# Design review: a minibinder against the exodeoxyribonuclease 7 large subunit

The surface covered by the binder consisted of a β-strand and the neighbouring helices and loops on the large subunit of exodeoxyribonuclease 7 from Candidatus Saccharibacteria. All structures and effects on binding came from computation rather than experiment.

Target sequence: MAESPKYSVSDFIAVANHALDYTFPDCVVYGEVANFNVSQNRWIFFDLKDQESVINCFMVTSSLRTPIENGMKIAVQATPKIFNRSGRFTLTIKQYALIGEGNIKKAYELLKAKLTKEGLFDPARKRNIPANLERIGVISSTQAAGYADFIKIINARWGGLEIRVANTKVQGLGAADQVIRALEFFNQENKVQIIAIIRGGGSKEDLACFDDEKLVRAIAASKIPVITGIGHEIDTSLADLAADVVASTPSNTAEMLSKDKKLEVANLYRQLSRAKLQIERSLDSPKLEVKRNLLRTKQQILNQILRELNQLKSTQKVIENLNPETILKKGYAILKGELKLDSEISIETLDSEISARITQIKSKERNIHD

Starting binder, 63 residues: MDIDFYVIRIFNPDNDPNAPLVLVFFFNEDGSVEKYQVISDDGPRYFDTLEDALAYIRDYLRR

Here is the predicted structure of the unmutated complex.
């Protein structure tokens, strides 16, 4: 028979921790919280238990982003470790999720009360939304239906927006951190006028990341105004409460951020019609009033027409979303010159102007679309 | 872990609200195109090349 290996206490713990790390590099453990304790405002300890067993849990206070109380059922994502100084077998928590809608709702109400006392949701903190949006930031999952709905509405209404997208998770573990990083990036870059957080509908568990304390604080701290289009209007998240504007859906968010092209054209037509009527009323007034006054009225009418054309010109700048520069930024080029064999043409790209000679022309089928 | 950031452009020269699909360009920081996205009733779909995106569009429009 072989004799058993000898270990010092420290060596045995090191070997045991190595075996634990190999066996459980990352695991999820379910249970009920007991003996929840905050030490030195830095460290959190509690027990995670079931019918037969208990295990100690540890995390730093900065990881407590959703309230935990004794008696709550939770799932922890953690790594097991034996602490050298105590010999205690402990789960070091990376992330956690509450189990059950009752616990989620309770944690929501506790955090809402806390942040309300701090003034995070006060109307006085809300930022003003720019009247003429040209550059927007979007935080969403670009493979999700909510994002697709948003893009379809923007496409249908007004294509003049410059859109910067942060592709993030918008549900589950890690989603809050990704949205926070996206918020920080847009604020640091400072190239957008508003940040839209977009997520379609889902269960309370799916949307729980929008009740994350750090995310809510990041929204409140943003220098750039924030609009949310998260889920259903009835289910208000804490992120919604911190936001400057709340839209009921991703589609509604797109409607709020863009102008309706047909409505804008109709408004311009009405403005021109009113100006025309006012000019006609000025001319009708005199009949045979004084010829001198007629000359003044003509000058006043010209000045009024010039003012209305300047207003139209200002609105046309908003409509010129299809200008050549927008097309060049998409990677297309602008051709100038006669399109025939042996013609010299100029090609304007975003960065270059190219002279070329046409050596071949082929017809192609007609494009489909209106 | 990583978050991807893009500047996007919606290819919509006519702002047609009845367009059966939308083509989206995703740009890298250096201004090159990273990928293409087509949004249709089948949902969002990515393509590595413009040729593949246009082939998908052509086939979709023939349905």
């Amino acid at each position: 028979m072989a004799e058993s290996p000898k270990y010092s206490v420290s060596d045995f713990i090191a070997v045991a921790n190595h075996a634990l790390d190999y066996t459980f590099p990352d695991c999820v453990v379910y249970g009920e919280v007991a003996n929840f304790n905050v030490s030195q405002n830095r460290w959190i300890f509690f027990d995670l238990k079931d019918q037969e067993s208990v295990i100690n849990c540890f995390m730093v206070t900065s990881s407590l982003r959703t309230p935990i109380e004794n008696g709550m059922k939770i799932a922890v994502q953690a790594t097991p470790k034996i602490f050298n100084r105590s010999g205690r077998f402990t789960l070091t928590i990376k992330q956690y999720a509450l189990i059950g809608e009752g616990n989620i709702k309770k944690a929501y109400e506790l955090l809402k009360a806390k942040l309300t006392k701090e003034g995070l949701f006060d109307p006085a903190r809300k930022r003003n939304i720019p009247a003429n949006l040209e550059r927007i930031g979007v935080i969403s999952s670009t493979q999700a239906a909510g994002y697709a709905d948003f893009i379809k509405i923007i496409n249908a209404r007004w294509g003049g927006l410059e859109i910067r997208v942060a592709n993030t998770k918008v549900q589950g573990l890690g989603a809050a951190d990704q949205v926070i990083r996206a918020l920080e990036f847009f604020n640091q870059e400072n190239k957008v006028q508003i940040i839209a957080i977009i997520r379609g509908g889902g269960s309370k568990e799916d949307l729980a990341c929008f009740d994350d304390e750090k995310l809510v604080r990041a929204i409140a701290a943003s220098k750039i105004p924030v609009i949310t289009g998260i889920g259903h209007e009835i289910d208000t998240s804490l992120a919604d409460l911190a936001a400057d504007v709340v839209a009921s859906t991703p589609s509604n968010t797109a409607e709020m951020l863009s102008k309706d092209k047909k409505l804008e054209v109709a408004n311009l037509y009405r403005q021109l019609s009113r100006a025309k009527l006012q000019i006609e009323r000025s001319l009708d007034s005199p009949k045979l009033e004084v010829k001198r006054n007629l000359l003044r009225t003509k000058q006043q009418i010209l000045n009024q027409i010039l003012r209305e054309l300047n207003q139209l010109k200002s609105t046309q700048k908003v409509i010129e979303n299809l200008n050549p520069e927008t097309i060049l930024k998409k990677g297309y080029a602008i051709l100038k010159g006669e399109l025939k064999l042996d013609s010299e043409i100029s090609i304007e790209t975003l960065d270059s102007e190219i002279s070329a000679r046409i050596t071949q022309i082929k017809s192609k089928e007609r494009n489909i679309h209106d | 872990m990583d978050i991807d950031f893009y500047v996007i452009r919606i290819f919509n020269p006519d702002n047609d609200p009845n367009a059966p699909l939308v083509l989206v360009f995703f740009f890298n920081e250096d201004g090159s195109v990273e990928k293409y996205q087509v949004i249709s009733d089948d949902g969002p779909r990515y393509f590595d090349t413009l040729e593949d995106a246009l082939a998908y569009i052509r086939d979709y429009l023939r349905r």

The binder's first strand paired with the target's strand through backbone hydrogen bonds from binder Asp4, Tyr6 and Ile8 to target Asn167, Val165 and Ile163, respectively.

## 1. Binder positions 6, 8, 10 and 27

The first step put methionine in place of Tyr6, leucine in place of Ile8, histidine in place of Ile10 and asparagine in place of Phe27. Besides the strand pairing by Tyr6 and Ile8, Ile8 had rested on target Ile163 and Val165, and Ile10 on target Ile151, Ile154 and Asn155. Phe27 had no lasting contact.

With these substitutions, the binder's predicted hold loosened sharply, and no reliable pose emerged. Polar histidine may have suited the largely hydrophobic patch poorly, but the four changes could not be separated.

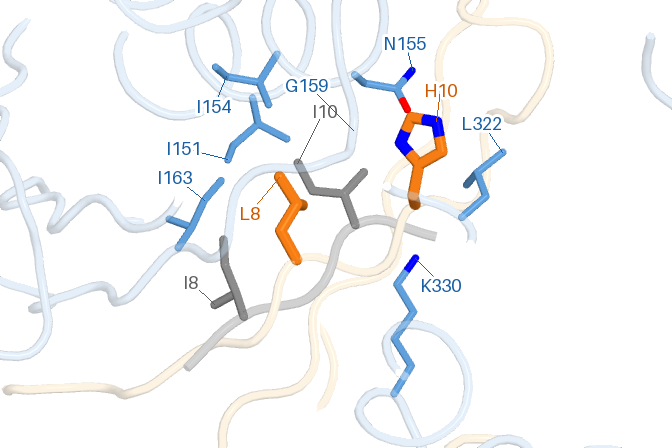
Binder Leu8 and His10 overlaid on the earlier pose near target Ile151, Ile154, Asn155 and Ile163, with old side chains gray, new ones orange and target residues blue. Here and below, any dashes link polar atoms that lie close in one sampled model; the text goes by what most predictions agree on, which may be fewer bonds.

## 2. Binder positions 8, 12, 26 and 61

Valine went in place of both Ile8 and Asn12, tyrosine in place of Phe26 and isoleucine in place of Leu61. Ile8 had sat on the target strand, Asn12 had hydrogen-bonded to target Asn155, and Phe26 had touched target Thr142. Leu61 had no regular partner.

Predicted binding fell far below the starting design's, with no dependable placement. Valine would fill less space at position 8 and could not make the side-chain hydrogen bond at 12, and either may have mattered.

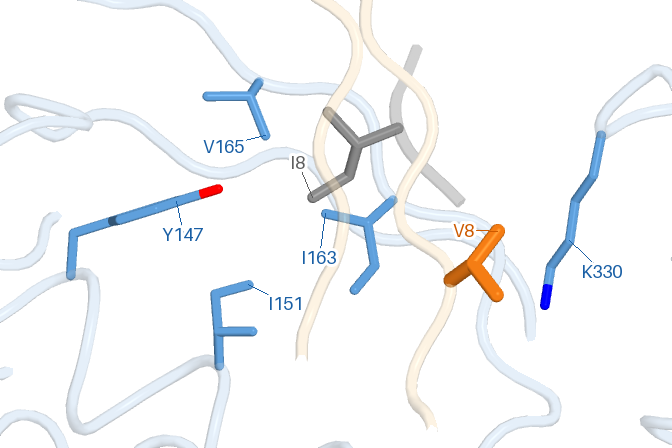
Binder Val8 overlaid on the earlier pose near target Tyr147, Ile151, Ile163 and Val165.

## 3. Binder positions 3, 4 and 41

This step tried valine in place of Ile3, glutamate in place of Asp4 and asparagine in place of Asp41. Ile3 had lain against target Thr168, Gln178 and Arg181, Asp4 had paired with target Asn167, and Asp41 had grazed target Lys152.

The variant was flagged as probably much looser in predicted binding, and its pose was uncertain. Less packing at position 3, or the loss of a negative charge near the lysine, could have contributed.

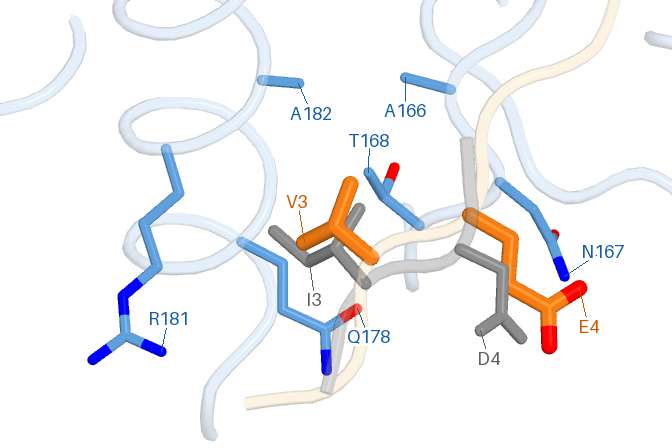
Binder Val3 and Glu4 with target Asn167, Thr168, Gln178 and Arg181.

## 4. Binder positions 4, 5 and 10

Glutamate went in place of Asp4, tyrosine in place of Phe5 and leucine in place of Ile10. Asp4 had bonded to the backbone of target Asn167, Phe5 had rested on target Ala166, Ala182 and Phe185, and Ile10 on target Ile151, Ile154 and Asn155.

The combination was predicted to benefit binding and became the best design so far. Glu4 kept the backbone bond and added another hydrogen bond to Asn167, plausibly through its longer reach, while Tyr5 and Leu10 kept their predecessors' partners. The pose shifted, bringing binder Val22 against target Lys152 and binder Glu29 near the like-charged target Glu189. No substitution earned sole credit, but Glu4 now seemed an unlikely cause of the loss in step 3.

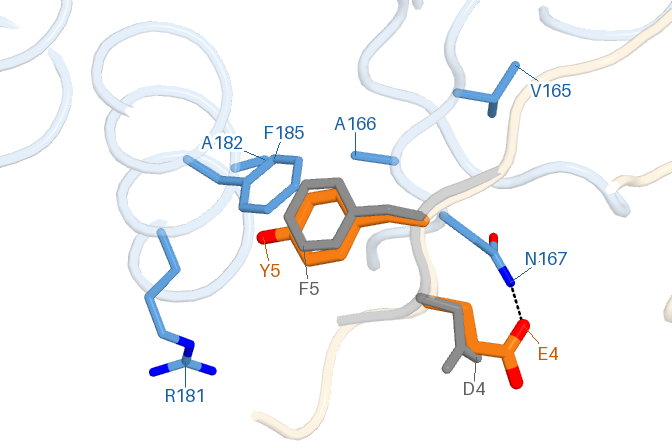
Binder Tyr5 and Glu4 with target Ala166, Asn167, Ala182 and Phe185, the old binder overlaid on the new pose.

## 5. Binder position 11

The only substitution was leucine in place of Phe11, which had just brushed target Asn155.

In the model, this probably impaired recognition severely. Leu11 grazed target Ala333, and the binder moved: its Val22 left target Lys152, while its Asn12 and Pro17 met target Asn155 and Ala156. These contacts did not explain so large a loss, though the ring may have helped to seat the binder.

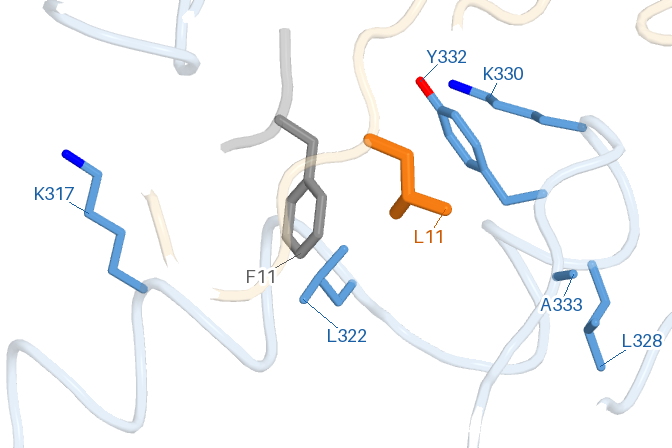
Binder Leu11 with target Leu328, Lys330, Tyr332 and Ala333.

## 6. Binder positions 8, 17 and 58

Phenylalanine went in place of Ile8, tyrosine in place of Pro17 and methionine in place of Arg58. Ile8 had contacted target Ile163 and Val165, Pro17 had skimmed target Ala156, and Arg58 had no consistent contact.

In a word, the prediction was worse, and by a wide margin. No trustworthy pose was found. A ring at position 8 may have crowded the paired strands, and losing proline may have loosened its loop.

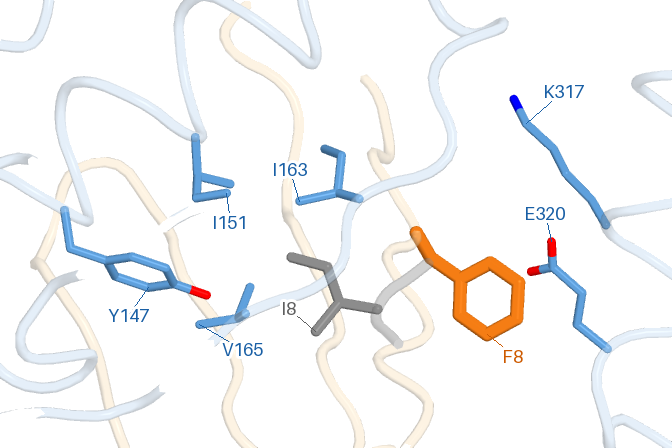
Binder Phe8 overlaid on the earlier pose near target Tyr147, Ile151, Ile163 and Val165.

## 7. Binder position 54

This step put alanine in place of Leu54, a helix residue with no persistent target contact.

With alanine, the predicted hold was essentially unchanged, and Leu54 was retained. Ala54 made no regular contact either, which probably explained the tolerance. The pose shifted and binder Glu29 moved away from target Glu189, without evident net benefit.

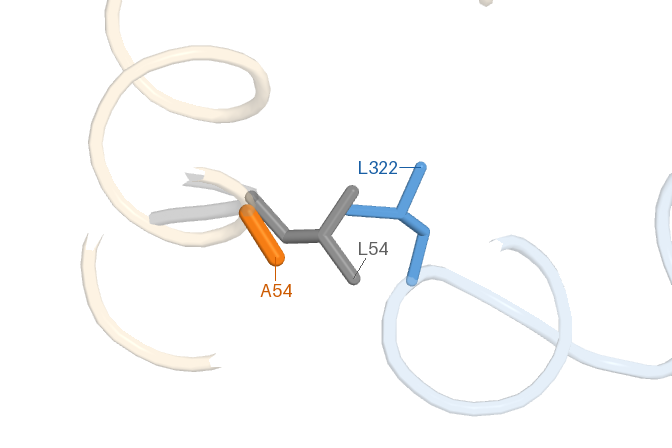
Binder Ala54 and target Leu322, with the old binder overlaid on the new pose.

## 8. Binder positions 5, 8, 33 and 61

Methionine went in place of Tyr5, phenylalanine in place of Ile8, asparagine in place of Val33 and tryptophan in place of Leu61. Tyr5 had covered target Ala166, Ala182 and Phe185, and Ile8 target Ile163 and Val165. The other two had no stable partners.

Computed binding was far down against the best design so far, and the binder could not be placed reliably. Losing the ring beside Phe185 may have hurt. Phe8 was also suspect, having appeared in step 6, but was never tested alone.

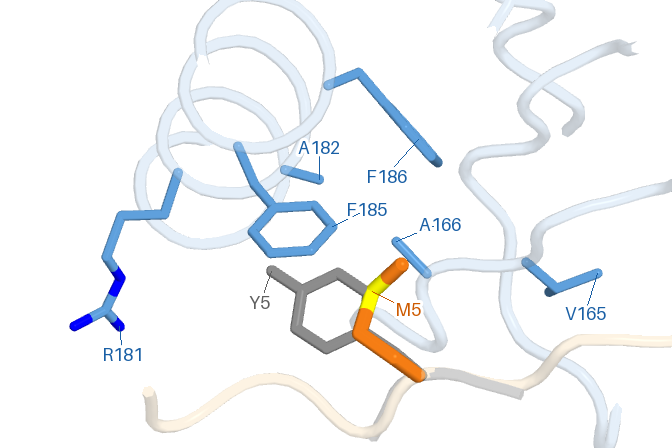
Binder Met5 with target Ala166, Ala182 and Phe185.

## 9. Binder position 46

Phenylalanine went in place of Tyr46, which had hydrogen-bonded to target Thr142 and leaned on target Gln143.

This variant was flagged as probably a tighter binder in the model, and it became the best design so far. In a shifted pose, Phe46 lost the hydrogen bond but lay against both residues. Because the substitution came alone, the gain belonged to removing the hydroxyl, which perhaps let the ring settle better on this loop.

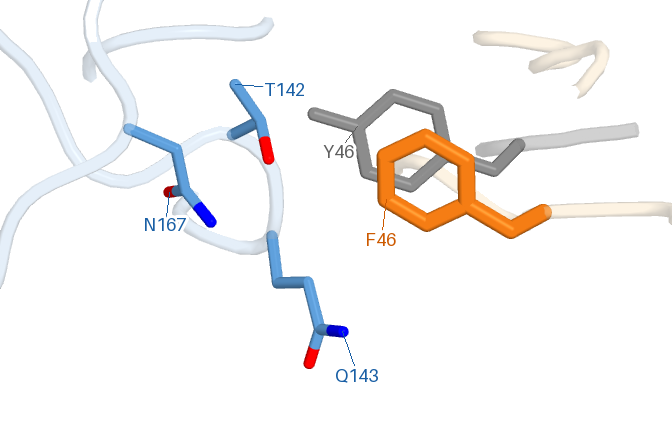
Binder Phe46 with target Thr142, Gln143 and Asn167.

## 10. Binder positions 1, 20, 26 and 28

This step put serine in place of Met1, asparagine in place of Pro20, tyrosine in place of Phe26 and arginine in place of Asn28. Met1 had touched target Gln178, Pro20 had grazed target Lys152, and Phe26 had rested on target Thr142. Asn28 had no lasting contact.

The set was predicted to be beneficial, and all four substitutions were carried forward. Tyr26 kept Thr142 and added packing and a hydrogen bond with target Tyr147, which lost its bond to binder Gln37. Ser1 let go of Gln178 as the pose shifted, but binder Asp2 hydrogen-bonded to it and formed a salt bridge with target Arg181. Asn20 still only grazed Lys152, and Arg28 found no partner.

The new polar contacts plausibly drove the gain, although none was isolated. Tyr26 also now looked an unlikely cause of the loss in step 2.

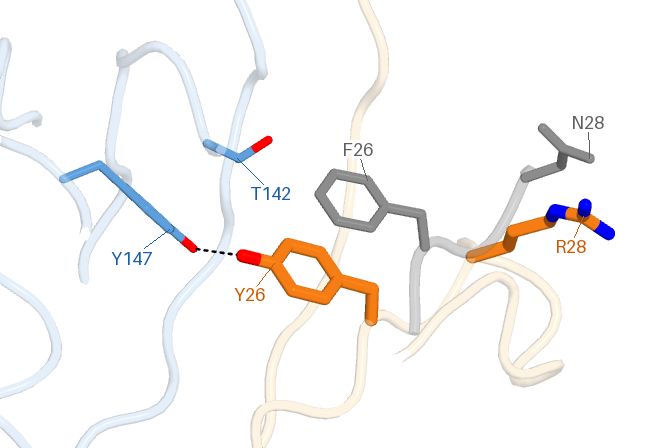
Binder Tyr26 and Arg28 shown with target Thr142 and Tyr147.

## 11. Binder positions 2, 11, 39 and 46

Serine went in place of Asp2, isoleucine in place of Phe11, tryptophan in place of Ile39 and asparagine in place of Phe46. Asp2 had engaged target Gln178 and Arg181, and Phe11 by now lay on target Gln316 and Ile319. Ile39 had fitted against target Ala148, Ile151 and Lys152, and Phe46 against target Thr142 and Gln143.

According to the model, recognition was probably badly impaired, and no credible pose remained. The step removed a salt-bridging charge and two rings while adding bulk against a helix, any of which could have been responsible.

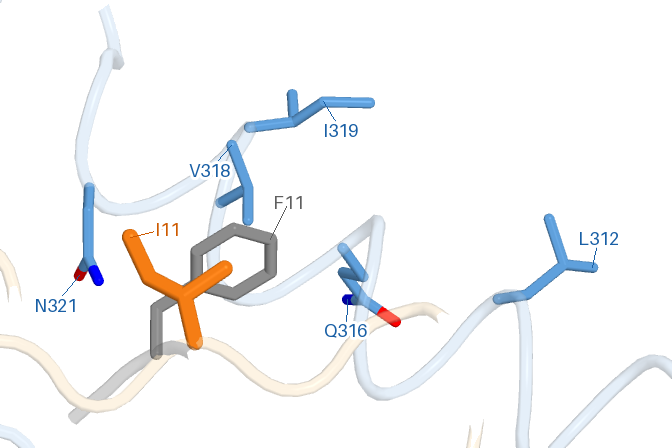
Binder Ile11 with target Leu312, Gln316 and Ile319.

## 12. Binder positions 7, 11 and 25

Isoleucine went in place of Val7, leucine in place of Phe11 and glutamate in place of Phe25. The old residues had touched target Arg164, target Gln316 and Ile319, and target Thr315, respectively.

The computed verdict was much worse, with the pose unresolved. Leu11 was a reasonable suspect given step 5, and a charge at position 25 may also have disrupted packing.

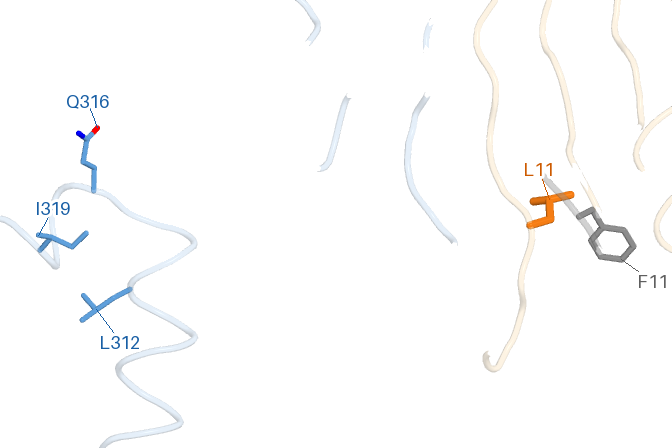
Binder Leu11 with target Leu312, Gln316 and Ile319.

## 13. Binder positions 4, 46 and 58

This step tried aspartate in place of Glu4, valine in place of Phe46 and isoleucine in place of Arg58. Glu4 had hydrogen-bonded to target Asn167, Phe46 had covered target Thr142 and Gln143, and Arg58 had brushed target Pro324.

With these substitutions, the predicted hold weakened greatly, leaving no convincing pose. Aspartate had supported strand pairing in the starting design, so losing the ring at 46 seemed a likelier cause, though this was not isolated.

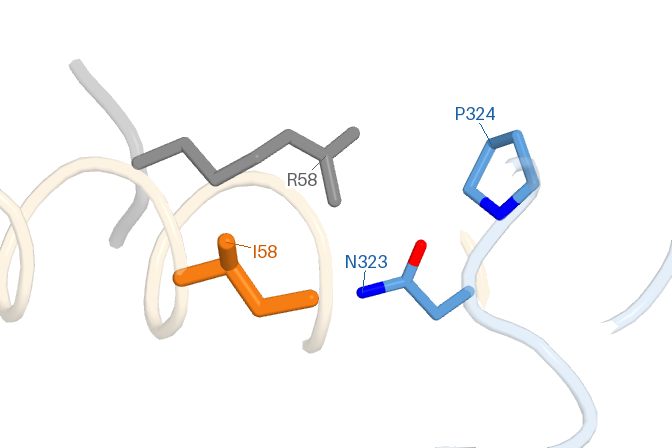
Binder Ile58 overlaid on the earlier pose near target Asn323 and Pro324.

## 14. Binder position 40

Threonine went in place of Ser40, a loop residue in marginal contact with target Lys152.

Predicted binding was flat against the best design so far, and Ser40 was retained. The pose shifted and Thr40 made a hydrogen bond to Lys152 involving the backbone. Such a bond may add little where water competes for it.

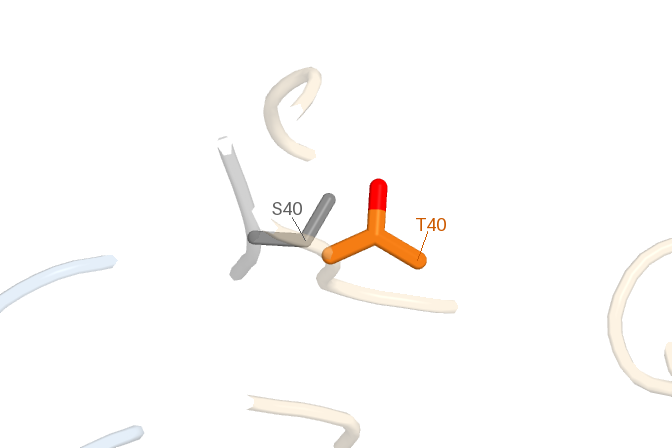
Binder Thr40 in place of Ser40, with no target residue close enough to be drawn.

## The best design and the target's preferences

The design from step 10 was the overall best, with a confidently modelled interface and predicted binding far better than the start. It carried Ser1, Glu4, Tyr5, Leu10, Asn20, Tyr26, Arg28 and Phe46.

Final binder: SDIEYYVIRLFNPDNDPNANLVLVFYFREDGSVEKYQVISDDGPRFFDTLEDALAYIRDYLRR

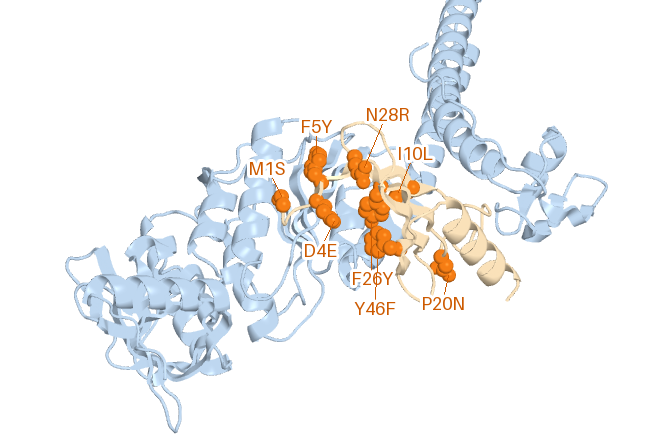
The final complex, with the target pale blue, the binder pale orange and side chains that differ from the start as orange spheres.

The predictions favored a binder strand paired with target Ile163, Val165 and Asn167, supported by hydrophobic side chains. Binder Ile3 lay by target Thr168, an aromatic residue at 5 on target Phe185, Ile8 on the target strand, and Leu10 and Ile39 on the helix bearing target Ile151. The clearest preferences, from single substitutions, were for phenylalanine over leucine at binder position 11 and over tyrosine at 46.

The favored polar contacts, never tested singly, joined binder Asp2 to target Gln178 and Arg181, binder Glu4 to target Asn167, and binder Tyr26 to target Tyr147. Binder Asp41 also formed a salt bridge with target Lys152. Positions 40 and 54 tolerated the substitutions tried, although binder Leu54 touched target Ile319 in the final model.

The predictions argued against giving up the ring at binder position 11 and, less directly, against removing the rings at 5, 25 or 46, replacing Ile8, or putting histidine at 10 or tryptophan at 39. Those latter changes were seen only in combinations, so their individual costs remained uncertain.